The starting design is a 78-residue helical minibinder directed at a copper-binding protein from Rhodobacterales.

Target sequence, possibly one domain of the protein: MTISTRRQFLQLATGLLAAPALIRSAHAAGHVRLPVTIQNFAFAPADVELGAGDFVVFTNADGAPHTATANDGFFDSGRLNQGDSFEVRMTDAGEFTYFCQFHPNMTGVIRVT

Starting binder sequence: SLVDIYRGILGAIRREVSKKGEPKLFKLLDELTAIYVKVDETDFKIEKKGEPDKKLEKELDKFFDLFEKKAIEIIKLL

A model of the two together, with the target as the first chain:
């Protein structure tokens, strides 16, 4: 693909883009904010349960960069450098597996009831 | 930024591949993800340097091209 066709690629691909829904509402009082620490190339805790409307808050405590990226595309933190945090509200019941794009063997699951 | 746009495109492709559930598409998605990691790493190196670097900029353009080519390959199969 040449540089002159990059504009054509972006036009083609934008039909697939949905508006990011990474945060659908402002902070909601009374809901649980469950911390997940990214440390030693792992999500801790790696298997969490919460109710619909609750939040997961990822924080990277490693010096290496990480992401929290849902396998089904529901959320993606993007690059989290050391000390960065990412918050996602889990509005739909279900099981949401996720991984780090930089280290794909780093995985976790969020179970929403 | 173009990196942020490509992250959004990767997410959209991941959603569509997940709906189809085909092993071949998941393999291609893994390859696209690996290319995006190179895009992010190279873009971060440019950011950390804080001044123009033609070698890094050329490297980033190479990874943009690879990302675009692989993404089109997947989109044609959706």
């Amino acid at each position: 693909m040449t540089i002159s066709t990059r504009r054509q690629f972006l036009q083609l691909a934008t039909g697939l883009l949905a508006a990011p829904a990474l945060i659908r509402s402002a902070h909601a009082a009374g809901h649980v904010r469950l911390p997940v620490t990214i440390q030693n190339f792992a999500f801790a805790p790696a298997d969490v349960e919460l109710g619909a409307g609750d939040f997961v808050v990822f924080t990277n405590a490693d010096g290496a960069p990480h992401t929290a990226t849902a396998n089904d595309g529901f959320f993606d933190s993007g690059r989290l450098n050391q000390g960065d945090s990412f918050e996602v509200r889990m509005t739909d019941a279900g099981e949401f597996t996720y991984f780090c794009q930089f280290h794909p063997n780093m995985t976790g699951v969020i179970r929403v009831t | 930024s173009l990196v942020d746009i490509y992250r959004g495109i990767l997410g959209a492709i991941r959603r569509e591949v997940s709906k189809k559930g085909e092993p071949k598409l998941f393999k291609l998605l893994d390859e696209l993800t690996a290319i995006y990691v190179k895009v992010d790493e190279t873009d971060f190196k440019i950011e950390k340097k804080g001044e123009p670097d033609k070698k890094l900029e050329k490297e980033l353009d190479k990874f943009f091209d690879l990302f675009e080519k692989k993404a089109i390959e997947i989109i044609k199969l959706l």

All structures and binding outcomes described here are computed, and none has been measured.

Three binder helices meet two regions of the target. At the target's N-terminal helix, binder Tyr6, Ile9, Phe67, Ala71 and Ile72 gather around target Phe9, while binder Asp65 and Glu68 form salt bridges with target Arg6. The second region consists mostly of loops. There, binder helix 1 hydrogen-bonds through Arg7, Arg14 and Arg15, and helix 2 lays Thr33, Val37, Asp40 and Phe44 along target Gln101, Phe102, Arg79 and Asn81.

## Step 1: F44N

F44N likely makes the design a far looser binder than the start. Binder Phe44, on helix 2, rests against target Arg79 and Asn81, whereas the variant has no reliably predicted placement. Asparagine may be too small and polar to replace a ring lying against arginine. Phe44 stays.

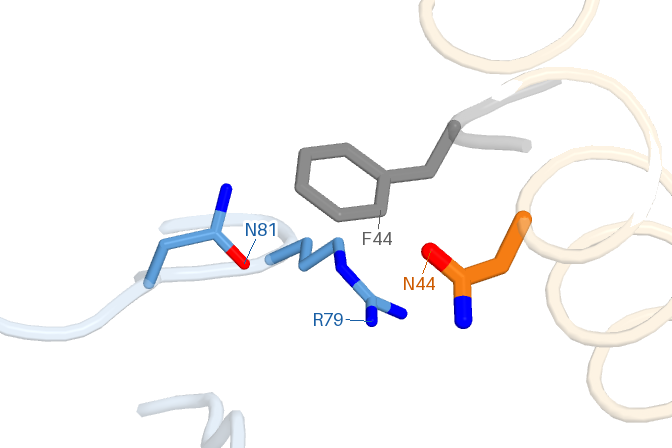
F44N beside target Arg79 and Asn81, with the old side chain in gray, the new one in orange and target residues in blue. In every panel, a dashed line is a polar contact in that particular model; a bond that most other predictions lack is treated as absent in the text.

## Step 2: A12V and E68R

Carrying A12V and E68R, the binder is predicted to attach much less firmly. Binder Ala12, on helix 1, touches target Leu16 and Leu17. Binder Glu68, on helix 3, contacts target Met1 and Phe9 and pairs with target Arg6. The variant's position is uncertain. Charge repulsion from Arg6 is plausible, as is crowding by valine, but the effects cannot be separated. Both substitutions are dropped.

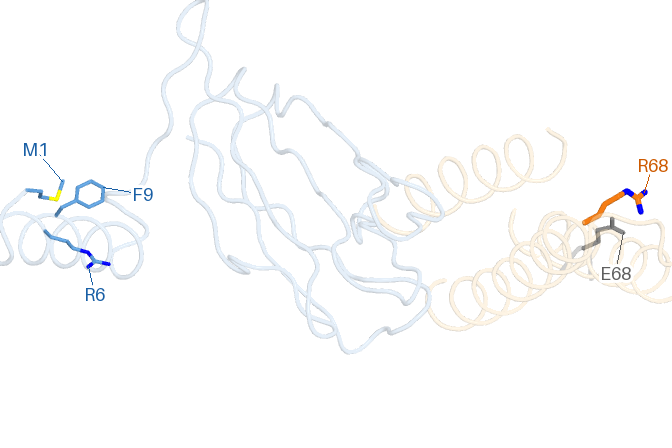
E68R with target Met1, Arg6 and Phe9.

## Step 3: F44Y

Once F44Y is made, the modelled interaction is severely undermined. Tyrosine retains the ring that meets target Arg79 and Asn81, yet no dependable bound arrangement emerges. Aromatic character alone therefore seems insufficient, perhaps because the added hydroxyl lacks room or a partner. Phe44 is retained.

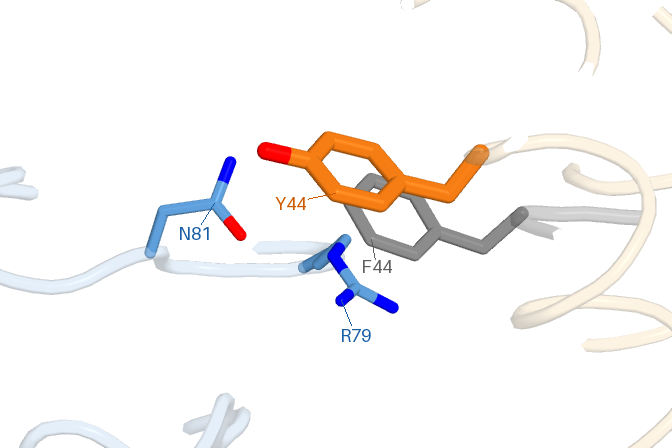
F44Y with target Arg79 and Asn81.

## Step 4: R7Y

The R7Y variant loses much of its predicted affinity. Binder Arg7, on helix 1, lies along target Asp76 and Gly78 and hydrogen-bonds to the Asp76 backbone. Tyrosine's contacts cannot be assigned with confidence, but a rigid, neutral ring probably suits this acidic loop less well than a flexible, positive side chain. It is not kept.

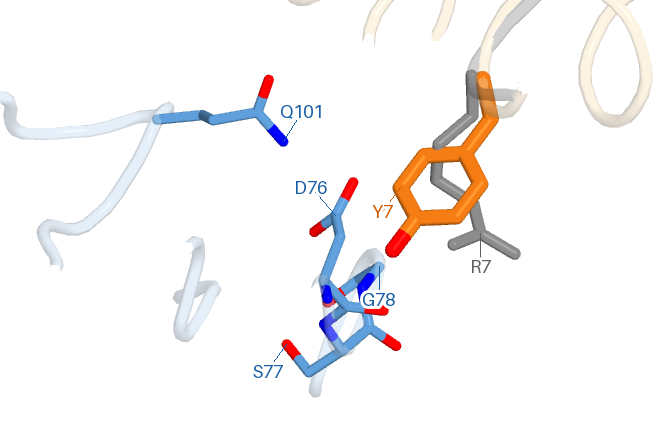
R7Y laid onto the earlier design's pose, with target Asp76, Ser77, Gly78 and Gln101.

## Step 5: I5G and G8A

I5G and G8A together likely make the binder neither tighter nor looser. Both helix 1 positions are peripheral: residue 5 grazes target Leu10 before and after, and residue 8 gives up a faint contact with target Leu17. Elsewhere, binder Leu2 and Asp61 reach target Arg6, while packing of binder Glu68 on target Arg6 and binder Ile72 on target Phe9 disappears. These shifts may cancel, and neither substitution is adopted.

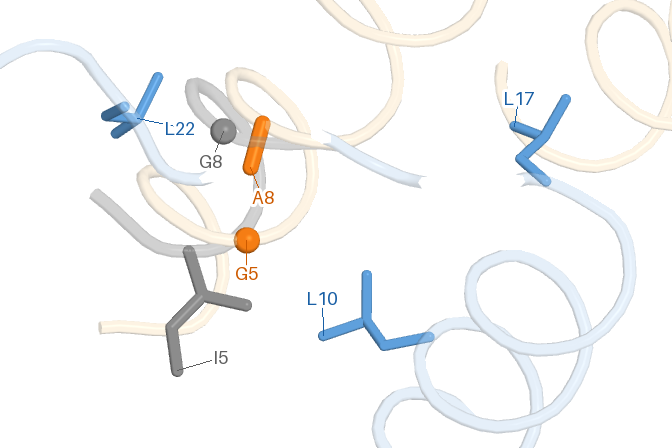
I5G and G8A with target Leu10, Leu17 and Leu22.

## Step 6: F44H

With F44H, the binder is expected to hold the target far less firmly. No trustworthy placement replaces the original packing on target Arg79 and Asn81. Histidine, tyrosine and asparagine all bring polar groups, which suggests that this site prefers a wholly nonpolar side chain. Phe44 again stays.

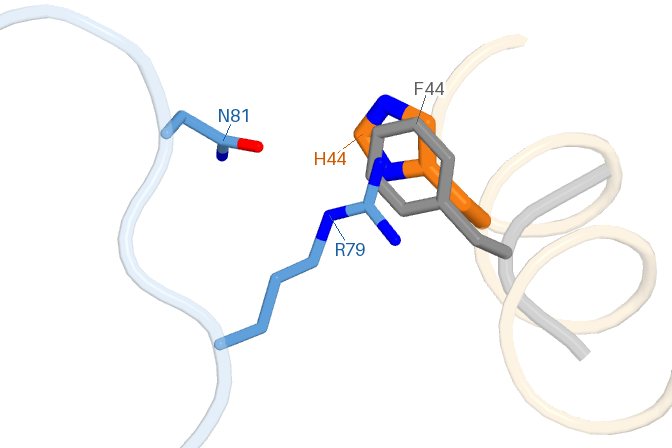
F44H with target Arg79 and Asn81.

## Step 7: F64W

After F64W, the computed interaction is essentially preserved. Binder Phe64, on helix 3, leans on target Arg6, but tryptophan finds no lasting partner. Binder Asp65 loses its salt bridge to that arginine, and binder Arg14 leaves target Asn71. In possible compensation, binder Tyr36 meets target Gln101, and binder Ile72 meets target Gln8 and Leu12. The start remains the best design so far.

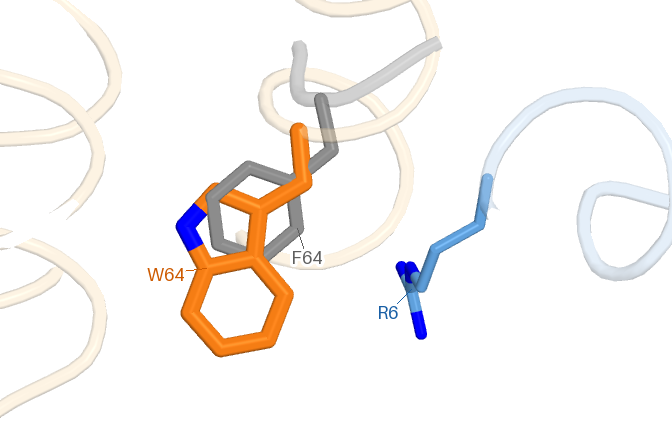
F64W with target Arg6.

## Step 8: R7Y and A12Q

The variant with R7Y and A12Q suffers a large loss of predicted affinity. It replaces the arginine bonded to target Asp76 and puts a polar side chain where alanine meets target Leu16 and Leu17. Its binding mode is unresolved. Because R7Y alone has a similar outcome, the effect of glutamine is unknown. Both are discarded.

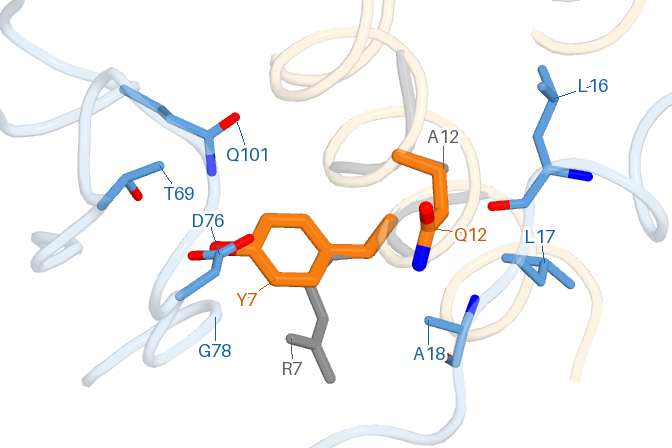
R7Y and A12Q laid onto the earlier design's pose, with target residues including Leu16, Leu17, Asp76 and Gly78.

## Step 9: D40A and F64Y

D40A and F64Y likely make the design a much looser binder. Binder Asp40, on helix 2, forms a salt bridge with target Arg79 and touches target Phe102, while binder Phe64 contacts target Arg6. The variant cannot be placed reliably. Removing the charge pair is a plausible cause, although tyrosine may also contribute. Neither goes forward.

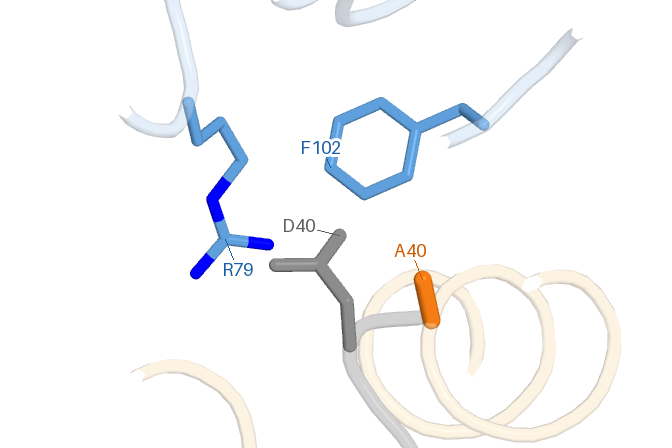
D40A with target Arg79 and Phe102.

## Step 10: L10I and F26K

Carrying L10I and F26K, the binder is predicted to attach more firmly. Binder Leu10, on helix 1, only brushes target Gln101, and isoleucine makes no persistent contact. Position 26, on helix 2, makes none in either form. Binder Leu2 gains contact with target Arg6, but binder Arg7 loses its hydrogen bond to target Asp76 and binder Arg14 leaves target Asn71. These contacts do not explain the gain, and neither substitution can be credited alone. The pair enters the best design so far.

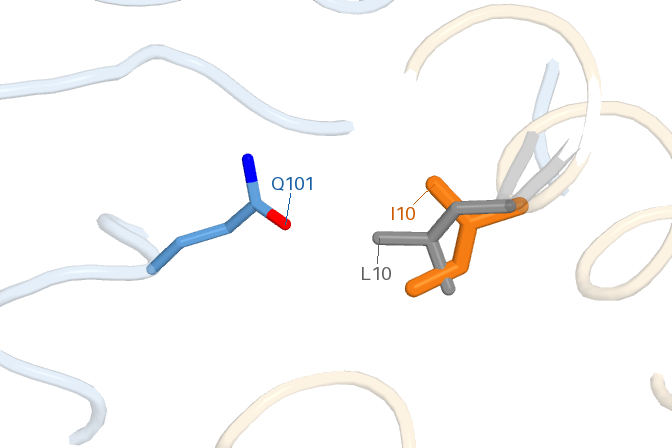
L10I with target Gln101.

## Step 11: D40Y

Once D40Y is made, the predicted interaction is greatly weakened relative to the step 10 design. Tyrosine cannot reproduce the salt bridge from binder Asp40 to target Arg79, and its bulk may fit poorly beside target Phe102. The bound geometry becomes uncertain, and Asp40 is kept.

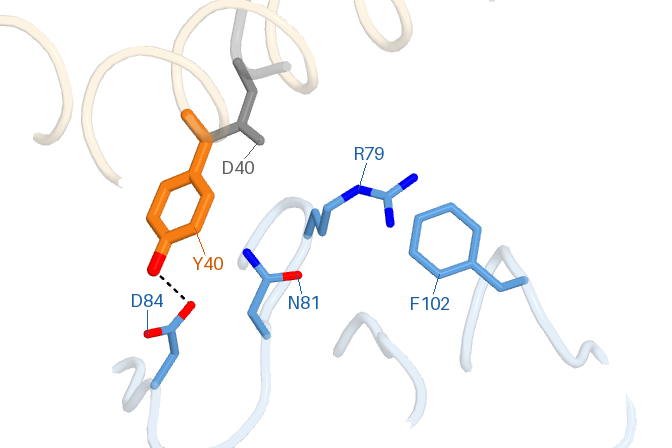
D40Y with target Arg79, Asn81, Asp84 and Phe102.

## Step 12: D40K

The D40K variant sharply loses computed affinity. Lysine puts a positive charge where the binder's aspartate pairs with target Arg79, and no convincing complex results. Every replacement tried here removes the negative charge, suggesting that the salt bridge matters. Lysine is not adopted.

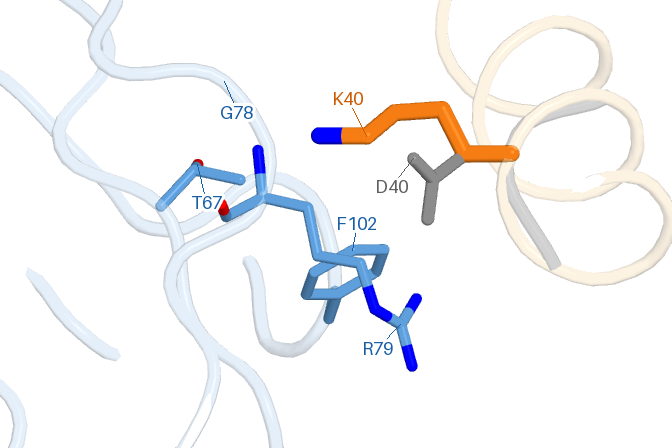
D40K laid onto the earlier design's pose, with target Thr67, Gly78, Arg79 and Phe102.

## Step 13: G11N

G11N likely makes the design a tighter binder. Binder Gly11, on helix 1, scarcely reaches target Gly73, whereas asparagine sits against target Asp76 and hydrogen-bonds to it. This polar contact appears to outweigh the lost packing of binder Leu2 on target Arg6 and binder Arg14 on target Gly73. G11N is carried forward.

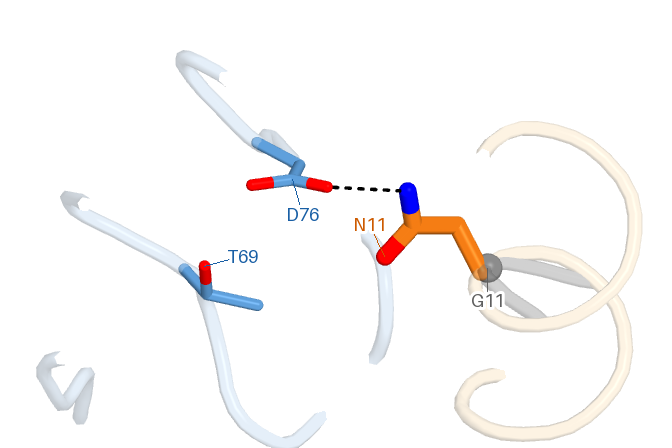
G11N with target Thr69 and Asp76.

## Step 14: A12L

Carrying A12L, the binder is expected to attach about as firmly as the best design so far. Binder Ala12 now touches target Leu16, and leucine touches target Leu17 instead. The larger side chain seems to exchange hydrophobic contact rather than add to it. Ala12 remains.

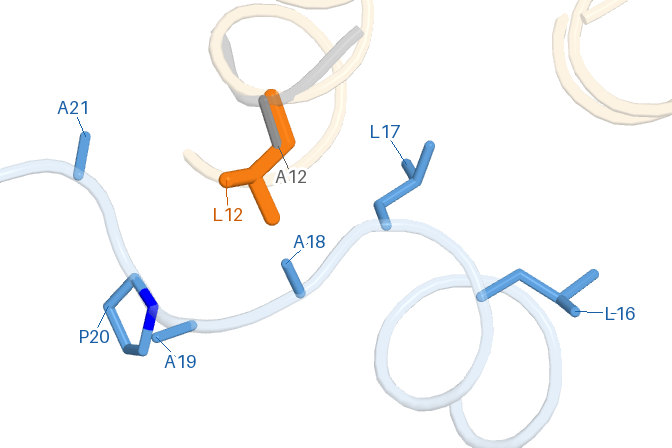
A12L with the target segment from Leu16 to Ala21.

## Step 15: S18F

Once S18F is made, the modelled interaction is strengthened. Binder Ser18, on helix 1, contacts target Asp72. Phenylalanine keeps that contact and extends to target Asn71. Although both partners are polar, a broad ring can cover more of the loop surface, which may account for the gain. S18F joins the best design so far.

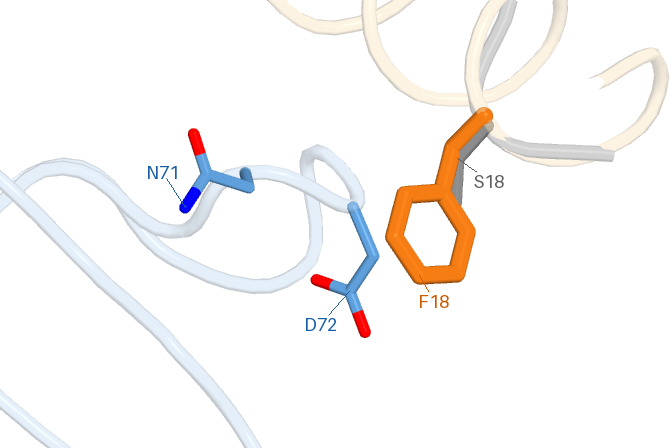
S18F with target Asn71 and Asp72.

## Step 16: I13V

The I13V variant roughly keeps its predicted affinity. Binder Ile13, on helix 1, has no stable target contact, and valine only skims target Leu16. Binder Phe64 also comes away from target Arg6. A conservative change at this marginal position appears tolerated, but it is not carried forward.

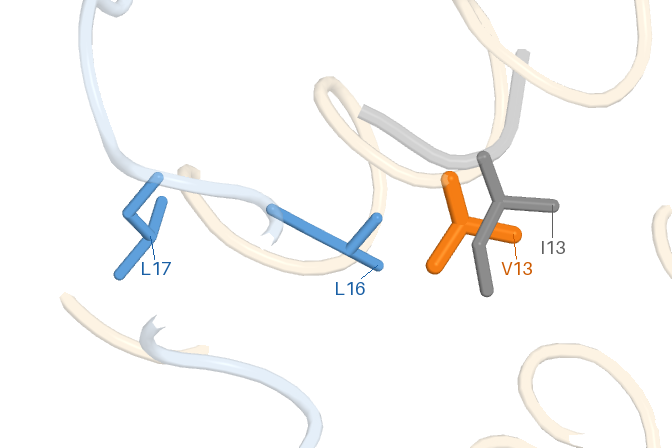
I13V with target Leu16 and Leu17.

## Step 17: R14L

R14L likely makes binding far looser. Binder Arg14, on helix 1, lies against target Thr69 and hydrogen-bonds to target Gln101. Leucine is shorter and its side chain cannot donate a hydrogen bond, which may be why the variant has no well-defined placement. Arg14 stays.

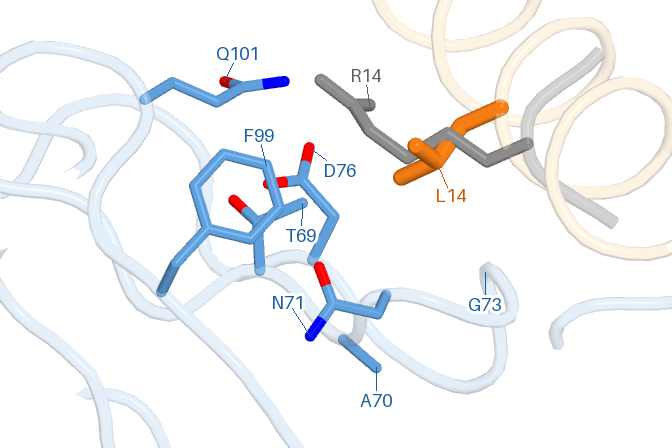
R14L with target residues including Thr69, Asn71, Phe99 and Gln101.

## Step 18: D65N

With D65N, the binder is predicted to attach with about equal firmness. Binder Asp65, on helix 3, forms a salt bridge with target Arg6, touches target Met1 and hydrogen-bonds to its backbone. Asparagine loses the backbone bond but still touches Met1, and it hydrogen-bonds to Arg6. A neutral partner may suffice because other binder acids lie nearby. Asp65 is retained.

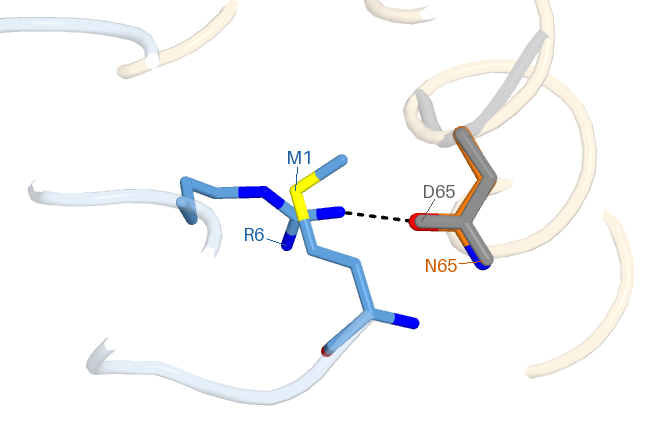
D65N with target Met1 and Arg6.

## The final design

The best design overall is that of step 15. It carries L10I, G11N, S18F and F26K, and its predicted binding is far better than that of the start, with a confidently modelled interface.

Final binder sequence: SLVDIYRGIINAIRREVFKKGEPKLKKLLDELTAIYVKVDETDFKIEKKGEPDKKLEKELDKFFDLFEKKAIEIIKLL

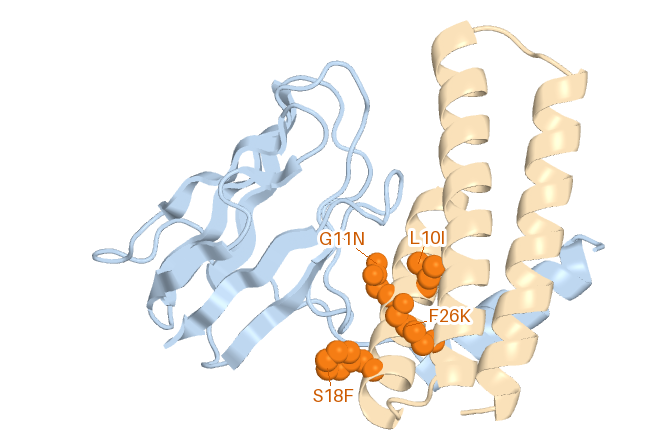
The whole final complex, with the target in pale blue, the binder in pale orange and the side chains that differ from the start as orange spheres.

## What the target asks of a binder

At the target's loops, the predictions favor long, positive hydrogen-bond donors at binder positions 7 and 14, facing target Asp76 and Gln101. They also favor an acid at binder position 40 and phenylalanine at 44, both against target Arg79. Predicted binding improves with an amide at binder position 11 that reaches target Asp76, and with a broad ring at 18 over target Asn71 and Asp72. Binder Ile10 and Lys26 are favored as a pair, for unexplained reasons.

At the target's N-terminal helix, the final model keeps hydrophobic binder residues 6, 9, 67, 71 and 72 around target Phe9, and binder acids at 61, 65 and 68 around target Arg6. Nearby, A12L, I13V, F64W and D65N each make little predicted difference.

The predictions argue against tyrosine at binder position 7, leucine at 14, loss of the negative charge at 40 and polar groups at 44. Charge reversal at 68 is also suspect, although it is tested only alongside another substitution.